Designing an antibody Fv against YbgC

The target is YbgC, an acyl-CoA thioester hydrolase from Enterobacteriaceae. The site spans several strands, nearby loops and part of a helix.

Target sequence: MVYHASYVAFYERARTEMLRHHHFSQQVLLAERVAFVVRKMTLEYYAPARLDDMLEVQTEITSMRGTALVFTQRIVNAENTLLNEAEVLIVCVDPTQNEASCAS

Starting antibody: VH: DVQLVESGGGLVQPGGSRKLSCAASGFTFSGYTMHWVRQAPEKGLEWVAYIRAGTDKKYYADTVKGRFTISRDNPKNTLFLQMTSLRSEDTAMYYCARAVHLRGTLRPYFDVWGAGTTVTVSS VL: DIQLTQSPASLAVSLGQRVTISCRASESPLPFVPILIQWYQQKPGQPPKLLIYANSNLESGVPARFSGSGSGTDFSLNIHPVEEDDIAMYFCQQSSYSSVTFGGGTKLEIK

Predicted structure:
């Protein structure tokens, strides 16, 4: 059985990889003075996952609220059964000034 | 064989109600987000509503909010659309469609459609 | 919501010719969310059938004379060579998590 907190790490890894596909590596984000900070994360657990299960993490930016982005993420198994779902509120900040920003 | 079969259409008066059904077979119905899409006579396609797999969270087009209710009965492999306060603008062929997602995303596309059922709203 | 504008609204071509159908999208209001377009064929009296997903991927069982291209806000469906079986309406579609939008459609006829 997958420990319930492990989904947080699965979701974080998926968001990081999505940003890399759009050419937002950590180095690019620092040069643009952008850091992503999780403000709120809501998880719903629908079915257990086993340690050897093949899992897919589905990730999408689904809305924007001022300087904040809302990610919707889901984990499904190989049988397309929904195991977990999350809404993640992320604030873009200037790490040098600790101010919220997603406009650039 | 993946198949979707709609039923429950017909003639209805303005202000009336109608419940559509979509029977699914050949796949694990509960694992798929399901949509209703409609097409007025000689017109294009208009998305109506969807109900997400696993969560039963529901989303509606602005044109039907408050009047239509999407639902599903997973044990019976059936999708529903309850329509109320029907208007002449709701006259259309109603399709149910199975959504699949691009790997790693929540971006749906419709790989399987039913043949549709017609709702005609006429006084 | 992303609005899709298809052109032309209708056209008639001779068998064997090339057809290009255009779909132009409004700008996405969400950062890091590129526009991805699906194409559907709808023959008279039939439901839509998926041809192309995610701009250029050919759905299984669809003939290779169909192809999709484009990026940003400008996308195209290409049919070459056009055959009699291609008489249909063609629709582009985009989707995000919270919305699905179709283009207005393009009617293809054979001269």
């Amino acid at each position: 059985m997958v420990y319930h907190a492990s989904y947080v790490a699965f979701y974080e890894r998926a968001r990081t990889e999505m940003l890399r596909h759009h050419h937002f590596s950590q180095q690019v984000l620092l040069a643009e003075r952008v850091a992503f900070v999780v403000r709120k994360m809501t998880l719903e657990y629908y079915a257990p996952a086993r340690l050897d299960d093949m899992l897919e993490v589905q990730t999408e930016i689904t809305s924007m609220r001022g300087t904040a982005l809302v990610f919707t993420q889901r984990i499904v198994n190989a049988e397309n059964t929904l195991l977990n779902e999350a809404e993640v509120l992320i604030v873009c900040v200037d790490p040098t000034q600790n101010e919220a920003s997603c406009a650039s | 064989d993946v198949q979707l079969v709609e039923s429950g259409g017909g003639l209805v008066q303005p202000g009336g109600s109608r419940k559509l059904s979509c029977a699914a077979s050949g796949f694990t119905f509960s694992g798929y987000t399901m949509h209703w899409v409609r097409q007025a006579p000689e017109k294009g396609l208009e998305w109506v509503a969807y109900i997400r797999a696993g969560t039963d969270k529901k989303y509606y087009a602005d044109t039907v909010k408050g009047r239509f209710t999407i639902s599903r009965d997973n044990p019976k492999n059936t999708l529903f659309l309850q329509m109320t306060s029907l208007r002449s603008e709701d006259t259309a062929m109603y399709y149910c469609a199975r959504a699949v997602h691009l790997r790693g995303t929540l971006r749906p596309y419709f790989d399987v459609w039913g043949a549709g059922t017609t709702v005609t709203v006429s006084s | 919501d992303i609005q899709l504008t298809q052109s032309p609204a209708s056209l008639a071509v001779s068998l064997g010719q090339r057809v290009t159908i255009s779909c132009r999208a409004s700008e996405s209001p969400l950062p890091f969310v590129p526009i991805l377009i699906q194409w559907y064929q709808q023959k008279p009296g039939q439901p839509p059938k998926l041809l192309i997903y995610a701009n250029s991927n050919l759905e299984s069982g669809v003939p290779a004379r169909f192809s999709g291209s484009g990026s940003g806000t400008d996308f195209s469906l290409n049919i070459h060579p056009v055959e009699e079986d291609d008489i249909a309406m063609y629709f582009c579609q985009q989707s995000s998590y919270s919305s699905v939008t179709f283009g207005g459609g393009t009617k293809l006829e054979i001269k």

All structures and binding outcomes here are computed, not measured. Numbering is sequential along each chain; H: and L: mark the antibody's heavy and light chains, and unprefixed residues are the target's. Each trial mutates the template, meaning the best design so far, which stays unchanged unless stated.

1. H:Gly31 hydrogen-bonds to Asn80 through its backbone, and H:Ala53 grazes Arg74 and Leu82. With asparagine in place of H:Gly31 and glycine in place of H:Ala53, how does binding compare with the template's? Result: It is predicted to be better, and both mutations are kept. H:Asn31 retains the backbone bond, rests against Asn80, and adds hydrogen bonds to Thr81 and the Glu79 backbone, while H:Gly53 only skims Leu82. An amide plausibly suits this polar loop, though neither mutation is tested alone.

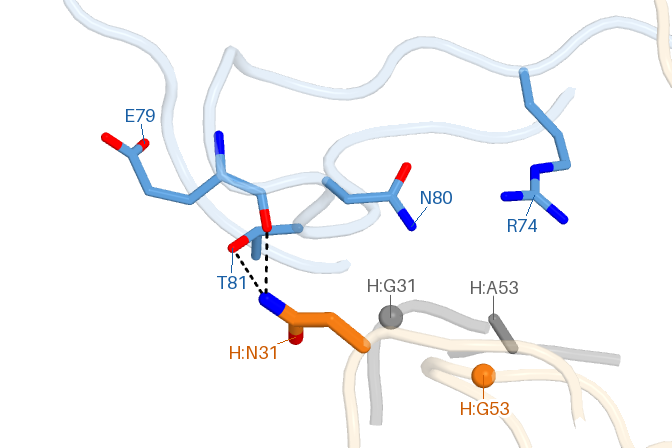
Mutations to H:Asn31 and H:Gly53, with old side chains gray, new ones orange, and target Arg74, Glu79, Asn80 and Thr81 blue. Each close-up shows one of several predicted models, with close polar atoms joined by dashes; the description keeps to bonds found in a majority of the models.

2. H:Tyr32 brushes Asn80, and H:Thr105 brushes Gln58, Thr59 and Glu60. Do arginine in place of H:Tyr32 and leucine in place of H:Thr105 reduce the antibody's hold? Result: Yes, the predicted hold is reduced. Both new residues make only faint contact, while H:Leu106 loses its backbone bond to Glu60 and L:Tyr97 leaves Thr72. The cost may therefore be indirect.

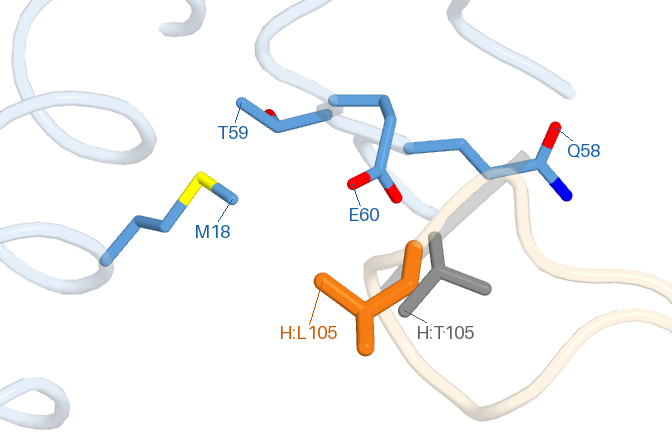
Leucine in place of H:Thr105, with target Met18, Gln58, Thr59 and Glu60.

3. H:Leu106 lies against Gln58, Glu60, Thr72 and Arg74, and H:Arg107 forms a salt bridge with Glu60. H:Asn31 bonds to the Asn80 loop, where H:Gly54 grazes Leu82. Were the antibody to carry aspartate in place of H:Asn31, asparagine in place of H:Gly54, valine in place of H:Leu106 and serine in place of H:Arg107, how would it fare? Result: Likely far worse, with no reliably modelled placement. Shortening the leucine and removing the positive charge may undermine the grip around Glu60.

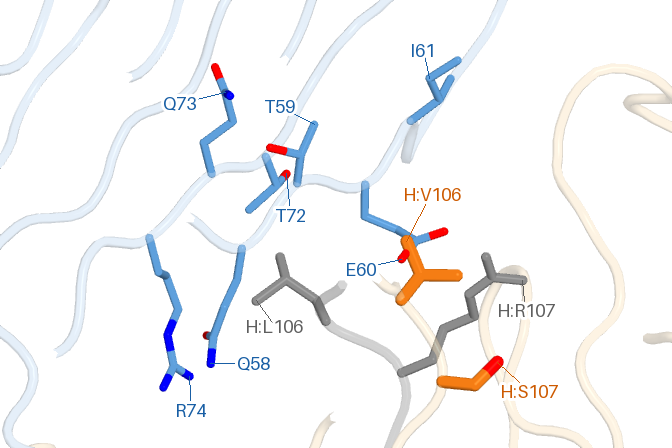
Mutations to H:Val106 and H:Ser107, overlaid on the template's pose, with target Gln58, Glu60, Thr72 and Arg74.

4. H:Arg103 skims Glu56, while H:Leu106 sits across the strands. Is a variant with glutamate in place of H:Arg103 and glycine in place of H:Leu106 predicted to bind more strongly? Result: No, it appears to bind far more weakly, and its position is uncertain. Glycine offers no side chain for packing, and the new glutamate may repel Glu56.

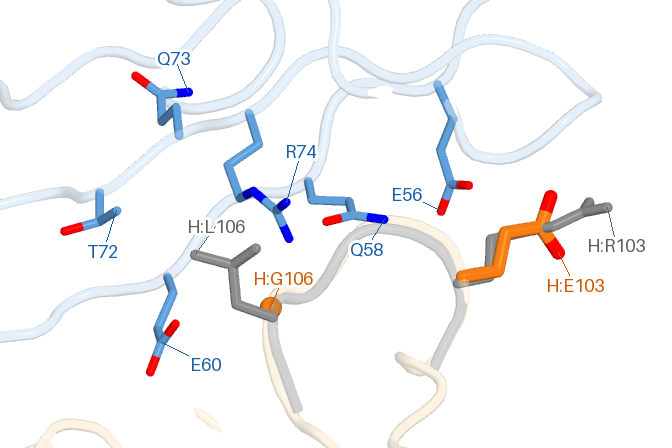
Mutations to H:Gly106 and H:Glu103, with target Glu56, Gln58, Glu60 and Arg74.

5. L:Phe32 nestles among Phe24, Ile61, Met64 and Leu69. H:Leu102 grazes Glu56, H:Asn31 holds the Asn80 loop, and H:Leu106 covers the strands. With glycine in place of H:Asn31, isoleucine in place of H:Leu102, phenylalanine in place of H:Leu106 and leucine in place of L:Phe32, how does binding compare? Result: It is computed to be far worse. No dependable complex emerges, so contacts cannot explain the loss, though a ring may fit poorly where H:Leu106 sits.

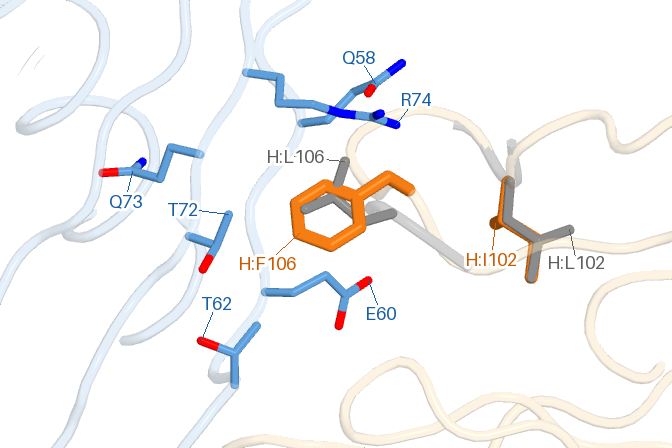
Mutations to H:Phe106 and H:Ile102, with target Gln58, Glu60, Thr72 and Arg74.

6. Take just two of those mutations, at the polar loop and the hydrophobic patch. Do glycine in place of H:Asn31 and leucine in place of L:Phe32 loosen the hold? Result: Yes, the modelled hold weakens. H:Gly31 keeps only the backbone bond to Asn80, and L:Leu32 meets just His22 and Ile61; either loss could matter. The steeper fall in trial 5 points to its additional mutations at H:Leu102 and H:Leu106.

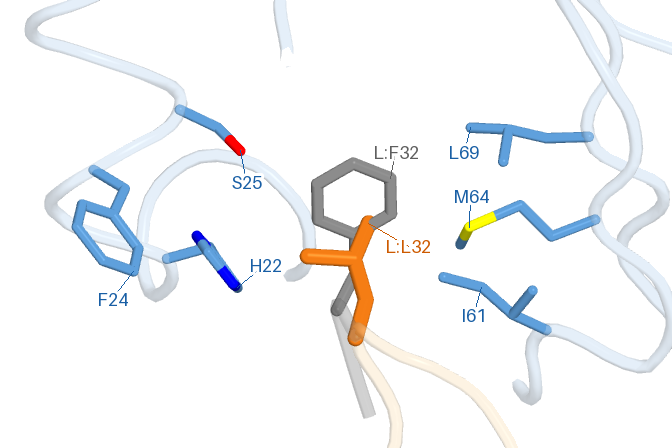
Leucine in place of L:Phe32, with target His22, Phe24, Ile61, Met64 and Leu69.

7. H:Arg107 pairs with Glu60, and L:Leu30 lines the stretch from Ile61 to Met64. How would the antibody fare with tyrosine in place of H:Arg107 and glycine in place of L:Leu30? Result: It is expected to fare worse. The tyrosine leans on Glu60 and bonds to the Ile61 backbone, but the glycine makes no lasting contact. New backbone bonds elsewhere apparently cannot repay the lost salt bridge and leucine packing.

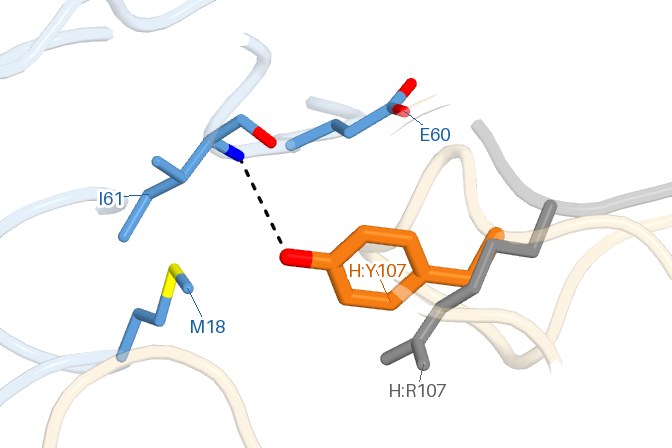
Tyrosine in place of H:Arg107, with target Met18, Glu60 and Ile61.

8. H:Thr55 meets Tyr46, L:Tyr97 meets Thr62 and Thr72, and H:Thr105 skims a strand that H:Leu106 presses against. Is stronger binding predicted with isoleucine in place of each of H:Thr55, H:Thr105 and L:Tyr97, plus phenylalanine in place of H:Leu106? Result: No, it appears far weaker, without a trustworthy binding arrangement. Replacing H:Leu106 is again a suspect, although the isoleucines may contribute.

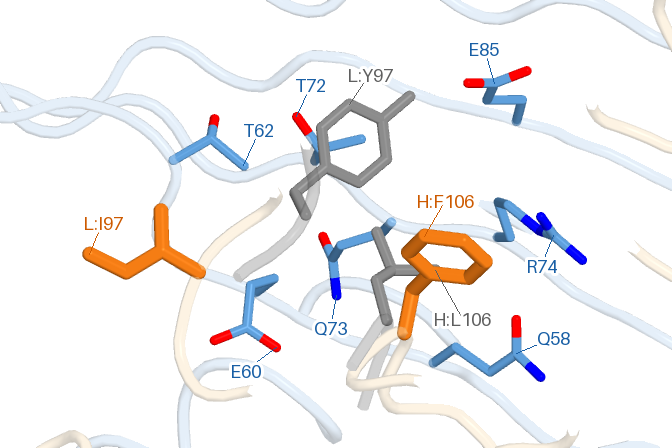
Mutations to H:Phe106 and L:Ile97, overlaid on the template's pose, with target Glu60, Thr62, Thr72 and Arg74.

9. L:Val33 touches Ile61, H:Leu106 and L:Tyr97 share Thr72, and H:Asn31 holds its loop. How does binding compare with glycine in place of H:Asn31, isoleucine in place of L:Val33, and phenylalanine in place of both H:Leu106 and L:Tyr97? Result: The prediction is far worse, and the antibody cannot be placed reliably. Smaller and larger replacements for H:Leu106 both accompany large losses, suggesting a need for leucine's shape.

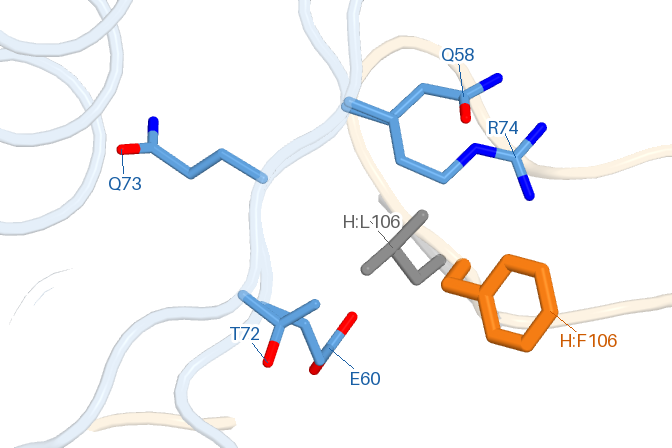
Phenylalanine in place of H:Leu106, overlaid on the template's pose, with target Gln58, Glu60, Thr72 and Arg74.

10. H:Asn31 and H:Gly54 face the Asn80 loop, while L:Leu30 and L:Tyr97 both contact Thr62. Does the hold suffer with glycine in place of both H:Asn31 and L:Leu30, tyrosine in place of H:Gly54 and phenylalanine in place of L:Tyr97? Result: Yes, the computed hold is reduced. H:Tyr54 settles against Leu82, and L:Phe97 takes over the stretch from Ile61 to Met64. This packing seemingly fails to offset losing the asparagine and leucine side chains.

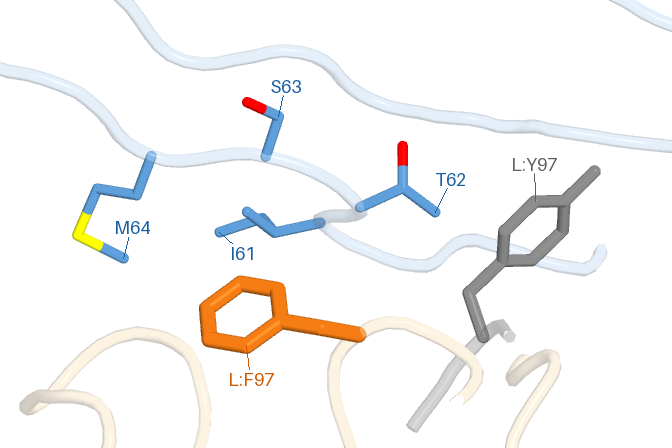
Phenylalanine in place of L:Tyr97, with the template overlaid on the variant's pose beside target Ile61 through Met64.

11. H:His101 grazes Gln58 and Arg74, and L:Pro34 rests on His22. Were the antibody to carry asparagine in place of H:His101 and glutamate in place of L:Pro34, how would it fare? Result: Better, by prediction, and both mutations enter the template. H:Asn101 hydrogen-bonds to Gln58, whereas L:Glu34 hardly reaches His22. The pairing of amides seems the likelier benefit, but it is not isolated.

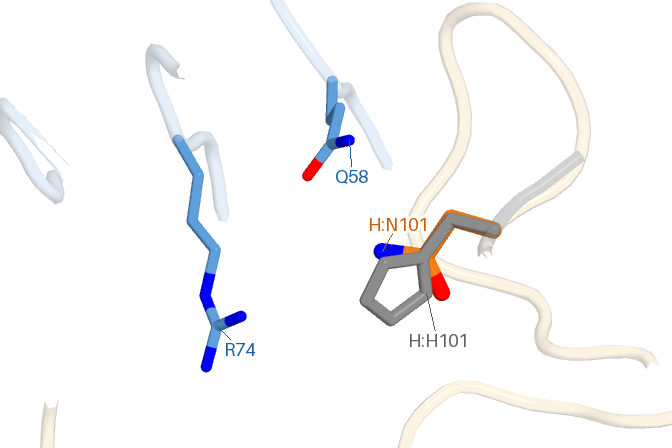
Asparagine in place of H:His101, with target Gln58 and Arg74.

12. H:Tyr32 now rests against Asn80, H:Leu102 and H:Thr105 skim the Glu56 strand, and H:Arg107 pairs with Glu60. Is stronger binding predicted with glutamate in place of H:Tyr32, phenylalanine in place of H:Leu102, and methionine in place of both H:Thr105 and H:Arg107? Result: No, it appears far weaker, and the geometry is unresolved. Methionine cannot form the salt bridge, one possible cause among several.

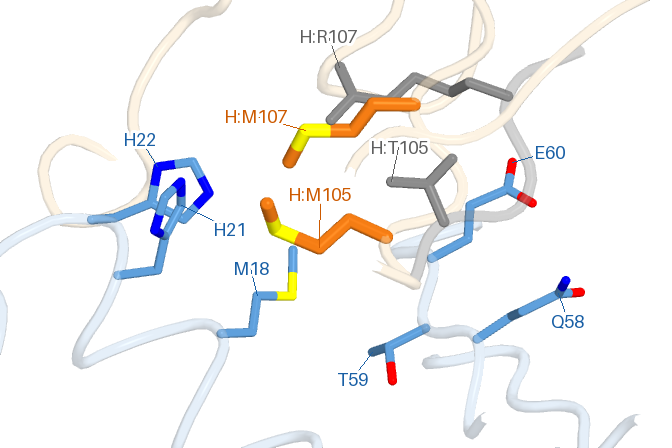
Mutations to H:Met105 and H:Met107, with target Met18, His22, Gln58 and Glu60.

13. H:Tyr32 contacts Asn80, H:Gly54 grazes Leu82, H:Thr55 meets Tyr46, and L:Leu30 lines Ile61 through Ser63. With arginine in place of H:Tyr32, leucine in place of H:Gly54, tryptophan in place of H:Thr55 and proline in place of L:Leu30, how does binding compare? Result: It is predicted to be worse. The tryptophan keeps Tyr46, but the arginine only brushes Asn80, the leucine finds no steady partner, and the proline shifts to Met64. L:Pro31 and L:Phe32 both leave Leu69, suggesting a less well seated light-chain loop.

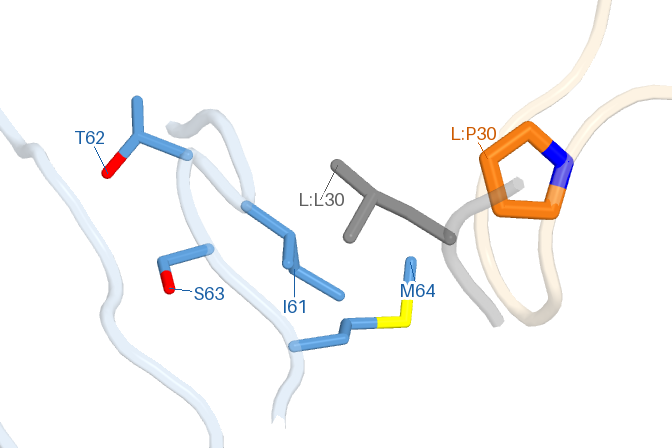
Proline in place of L:Leu30, with target Ile61 through Met64.

14. L:Phe32 now contacts Leu19, His22, Ile61 and Leu69, while L:Tyr97 covers Thr62 and Thr72. Do leucine in place of L:Phe32 and glutamate in place of L:Tyr97 reduce the hold? Result: No, the predicted hold is about the same, and the template stays. L:Leu32 meets Phe24, Ile61 and Met64 and bonds to His22 through its backbone, while L:Glu97 forms a salt bridge with Arg74. These gains may balance lost packing at Leu19 and Leu69.

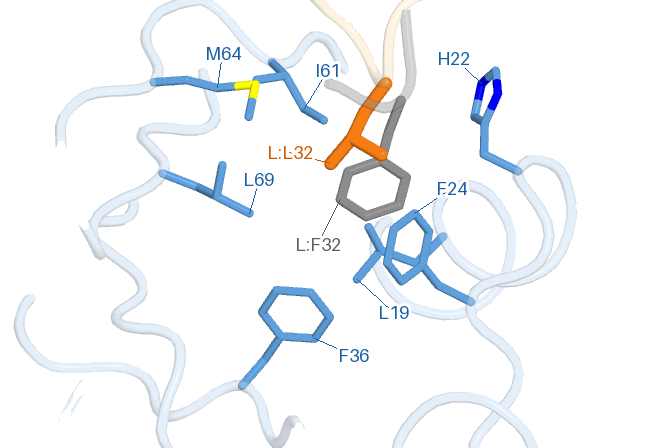
Leucine in place of L:Phe32, with target Leu19, His22, Phe24, Ile61 and Leu69.

15. H:Tyr32 leans on Asn80, and H:Thr105 only skims Gln58 through Glu60. Is a variant with glutamine in place of H:Tyr32 and asparagine in place of H:Thr105 predicted to bind more strongly? Result: No, it appears to bind far more weakly, with no convincing placement. The original residues' modest contacts do not explain so large a loss.

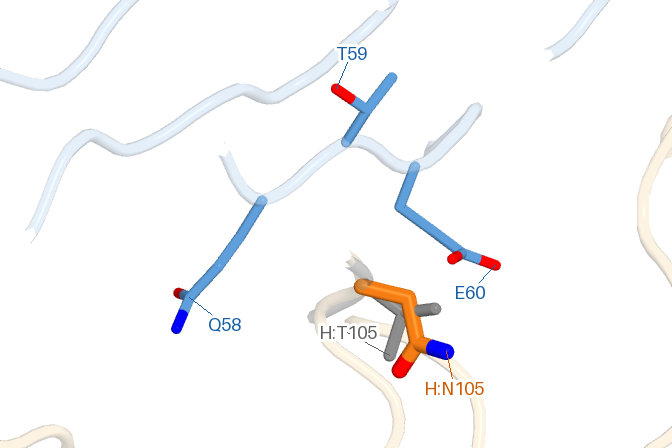
Asparagine in place of H:Thr105, with target Gln58, Thr59 and Glu60.

16. At those same contacts, how would the antibody fare with isoleucine in place of H:Tyr32 and serine in place of H:Thr105? Result: It is expected to fare far worse. Both new residues touch the target only lightly. Despite gains elsewhere, including a salt bridge from H:Lys57 to Glu85, H:Asn31 loses Thr81 and H:Asn101 loses its bond to Gln58. One or both original residues may help position the binding loops.

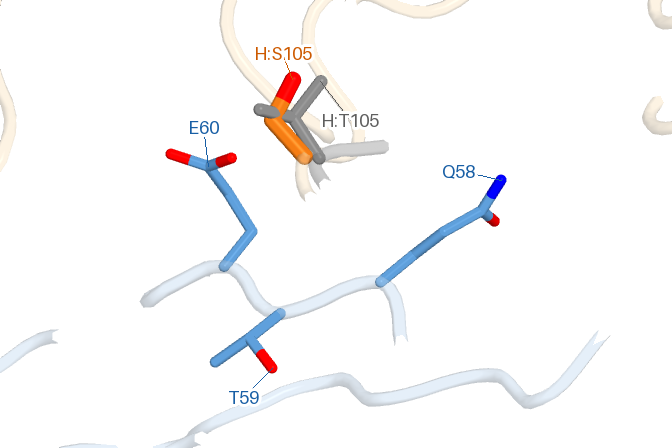
Serine in place of H:Thr105, with target Gln58, Thr59 and Glu60.

17. H:Thr33 and H:Pro108 have no lasting target contact, L:Glu34 grazes His22, and L:Tyr97 covers Thr62 and Thr72. With serine in place of H:Thr33, tyrosine in place of H:Pro108, proline in place of L:Glu34 and glutamate in place of L:Tyr97, how does binding compare? Result: It is predicted to be better, and all four are kept. Arg74 gains a hydrogen bond from H:Tyr108 and a salt bridge from L:Glu97. L:Pro34 again rests on His22, L:Phe32 adds Phe24 and Phe36, H:Asn101 trades its Gln58 bond for packing, and H:Ser33 stays unengaged. Giving Arg74 polar partners from both chains plausibly helps, though the mutations cannot be credited separately.

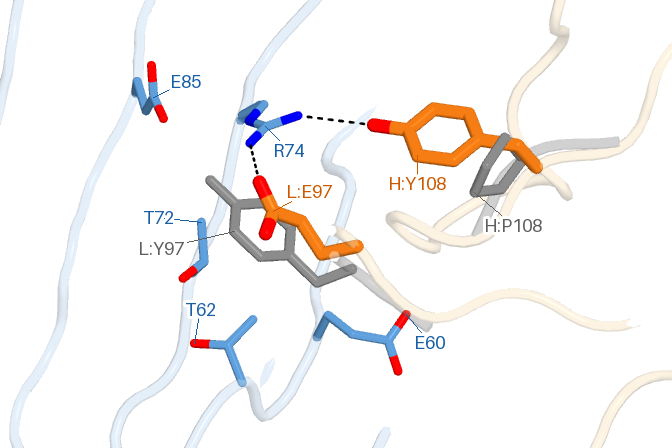
Mutations to L:Glu97 and H:Tyr108, with target Glu60, Thr62, Thr72 and Arg74.

18. H:Leu106 still spans the strands and bonds to Glu60 through its backbone, while L:Glu97 touches Thr62 and pairs with Arg74. Do proline in place of H:Leu106 and aspartate in place of L:Glu97 reduce the hold? Result: Yes, the predicted hold falls sharply, leaving no reliable model of the complex. Proline lacks a backbone amide hydrogen to donate, and the shorter aspartate may struggle to reach Arg74.

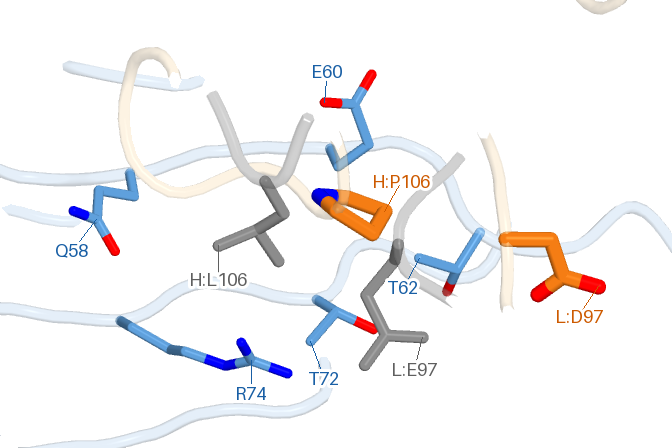
Mutations to H:Pro106 and L:Asp97, overlaid on the template's pose, with target Glu60, Thr62, Thr72 and Arg74.

The best design overall comes from trial 17 and differs from the start by H:Asn31, H:Ser33, H:Gly53, H:Asn101, H:Tyr108 and L:Glu97. It is predicted to bind far better than the starting antibody, with moderate confidence in its modelled interface.

Final antibody: VH: DVQLVESGGGLVQPGGSRKLSCAASGFTFSNYSMHWVRQAPEKGLEWVAYIRGGTDKKYYADTVKGRFTISRDNPKNTLFLQMTSLRSEDTAMYYCARAVNLRGTLRYYFDVWGAGTTVTVSS VL: DIQLTQSPASLAVSLGQRVTISCRASESPLPFVPILIQWYQQKPGQPPKLLIYANSNLESGVPARFSGSGSGTDFSLNIHPVEEDDIAMYFCQQSSESSVTFGGGTKLEIK

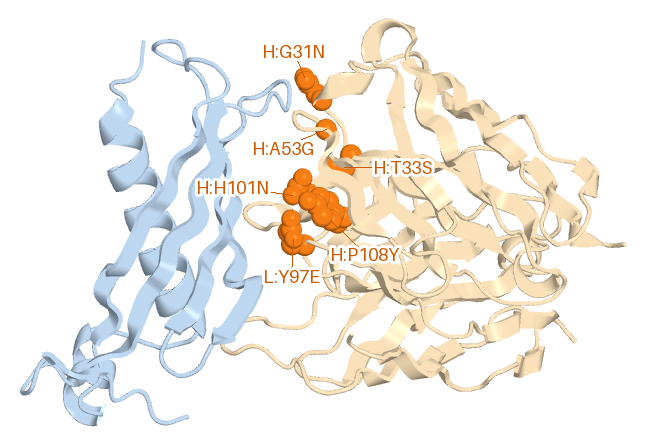
The whole final complex, with the target pale blue, the antibody pale orange, and side chains that differ from the start as orange spheres.

What, then, does YbgC want from a binder? On the strands, the predictions favor leucine at H:106, a positive H:Arg107 opposite Glu60, and backbone hydrogen bonds from H:Gly104 to Glu56 and Thr59. They favor nonpolar packing from L:Leu30, L:Pro31, L:Phe32 and L:Pro34 across the patch around His22, Ile61 and Met64, although leucine at L:32 is tolerated alongside L:Glu97. Around these anchors, the favored designs supply matched polar partners: amides at H:31 for the Asn80 loop and H:101 for Gln58, glutamate at L:97 and tyrosine at H:108 for Arg74, and H:Arg52 for Glu85.

The predictions disfavor every variant that replaces H:Leu106, H:Arg107 or L:Leu30, or that removes H:Asn31. The same holds for H:Tyr32 and H:Thr105, so light contact is no assurance that a position is free to change. Because the mutations all come in groups, these preferences are inferences from recurring patterns.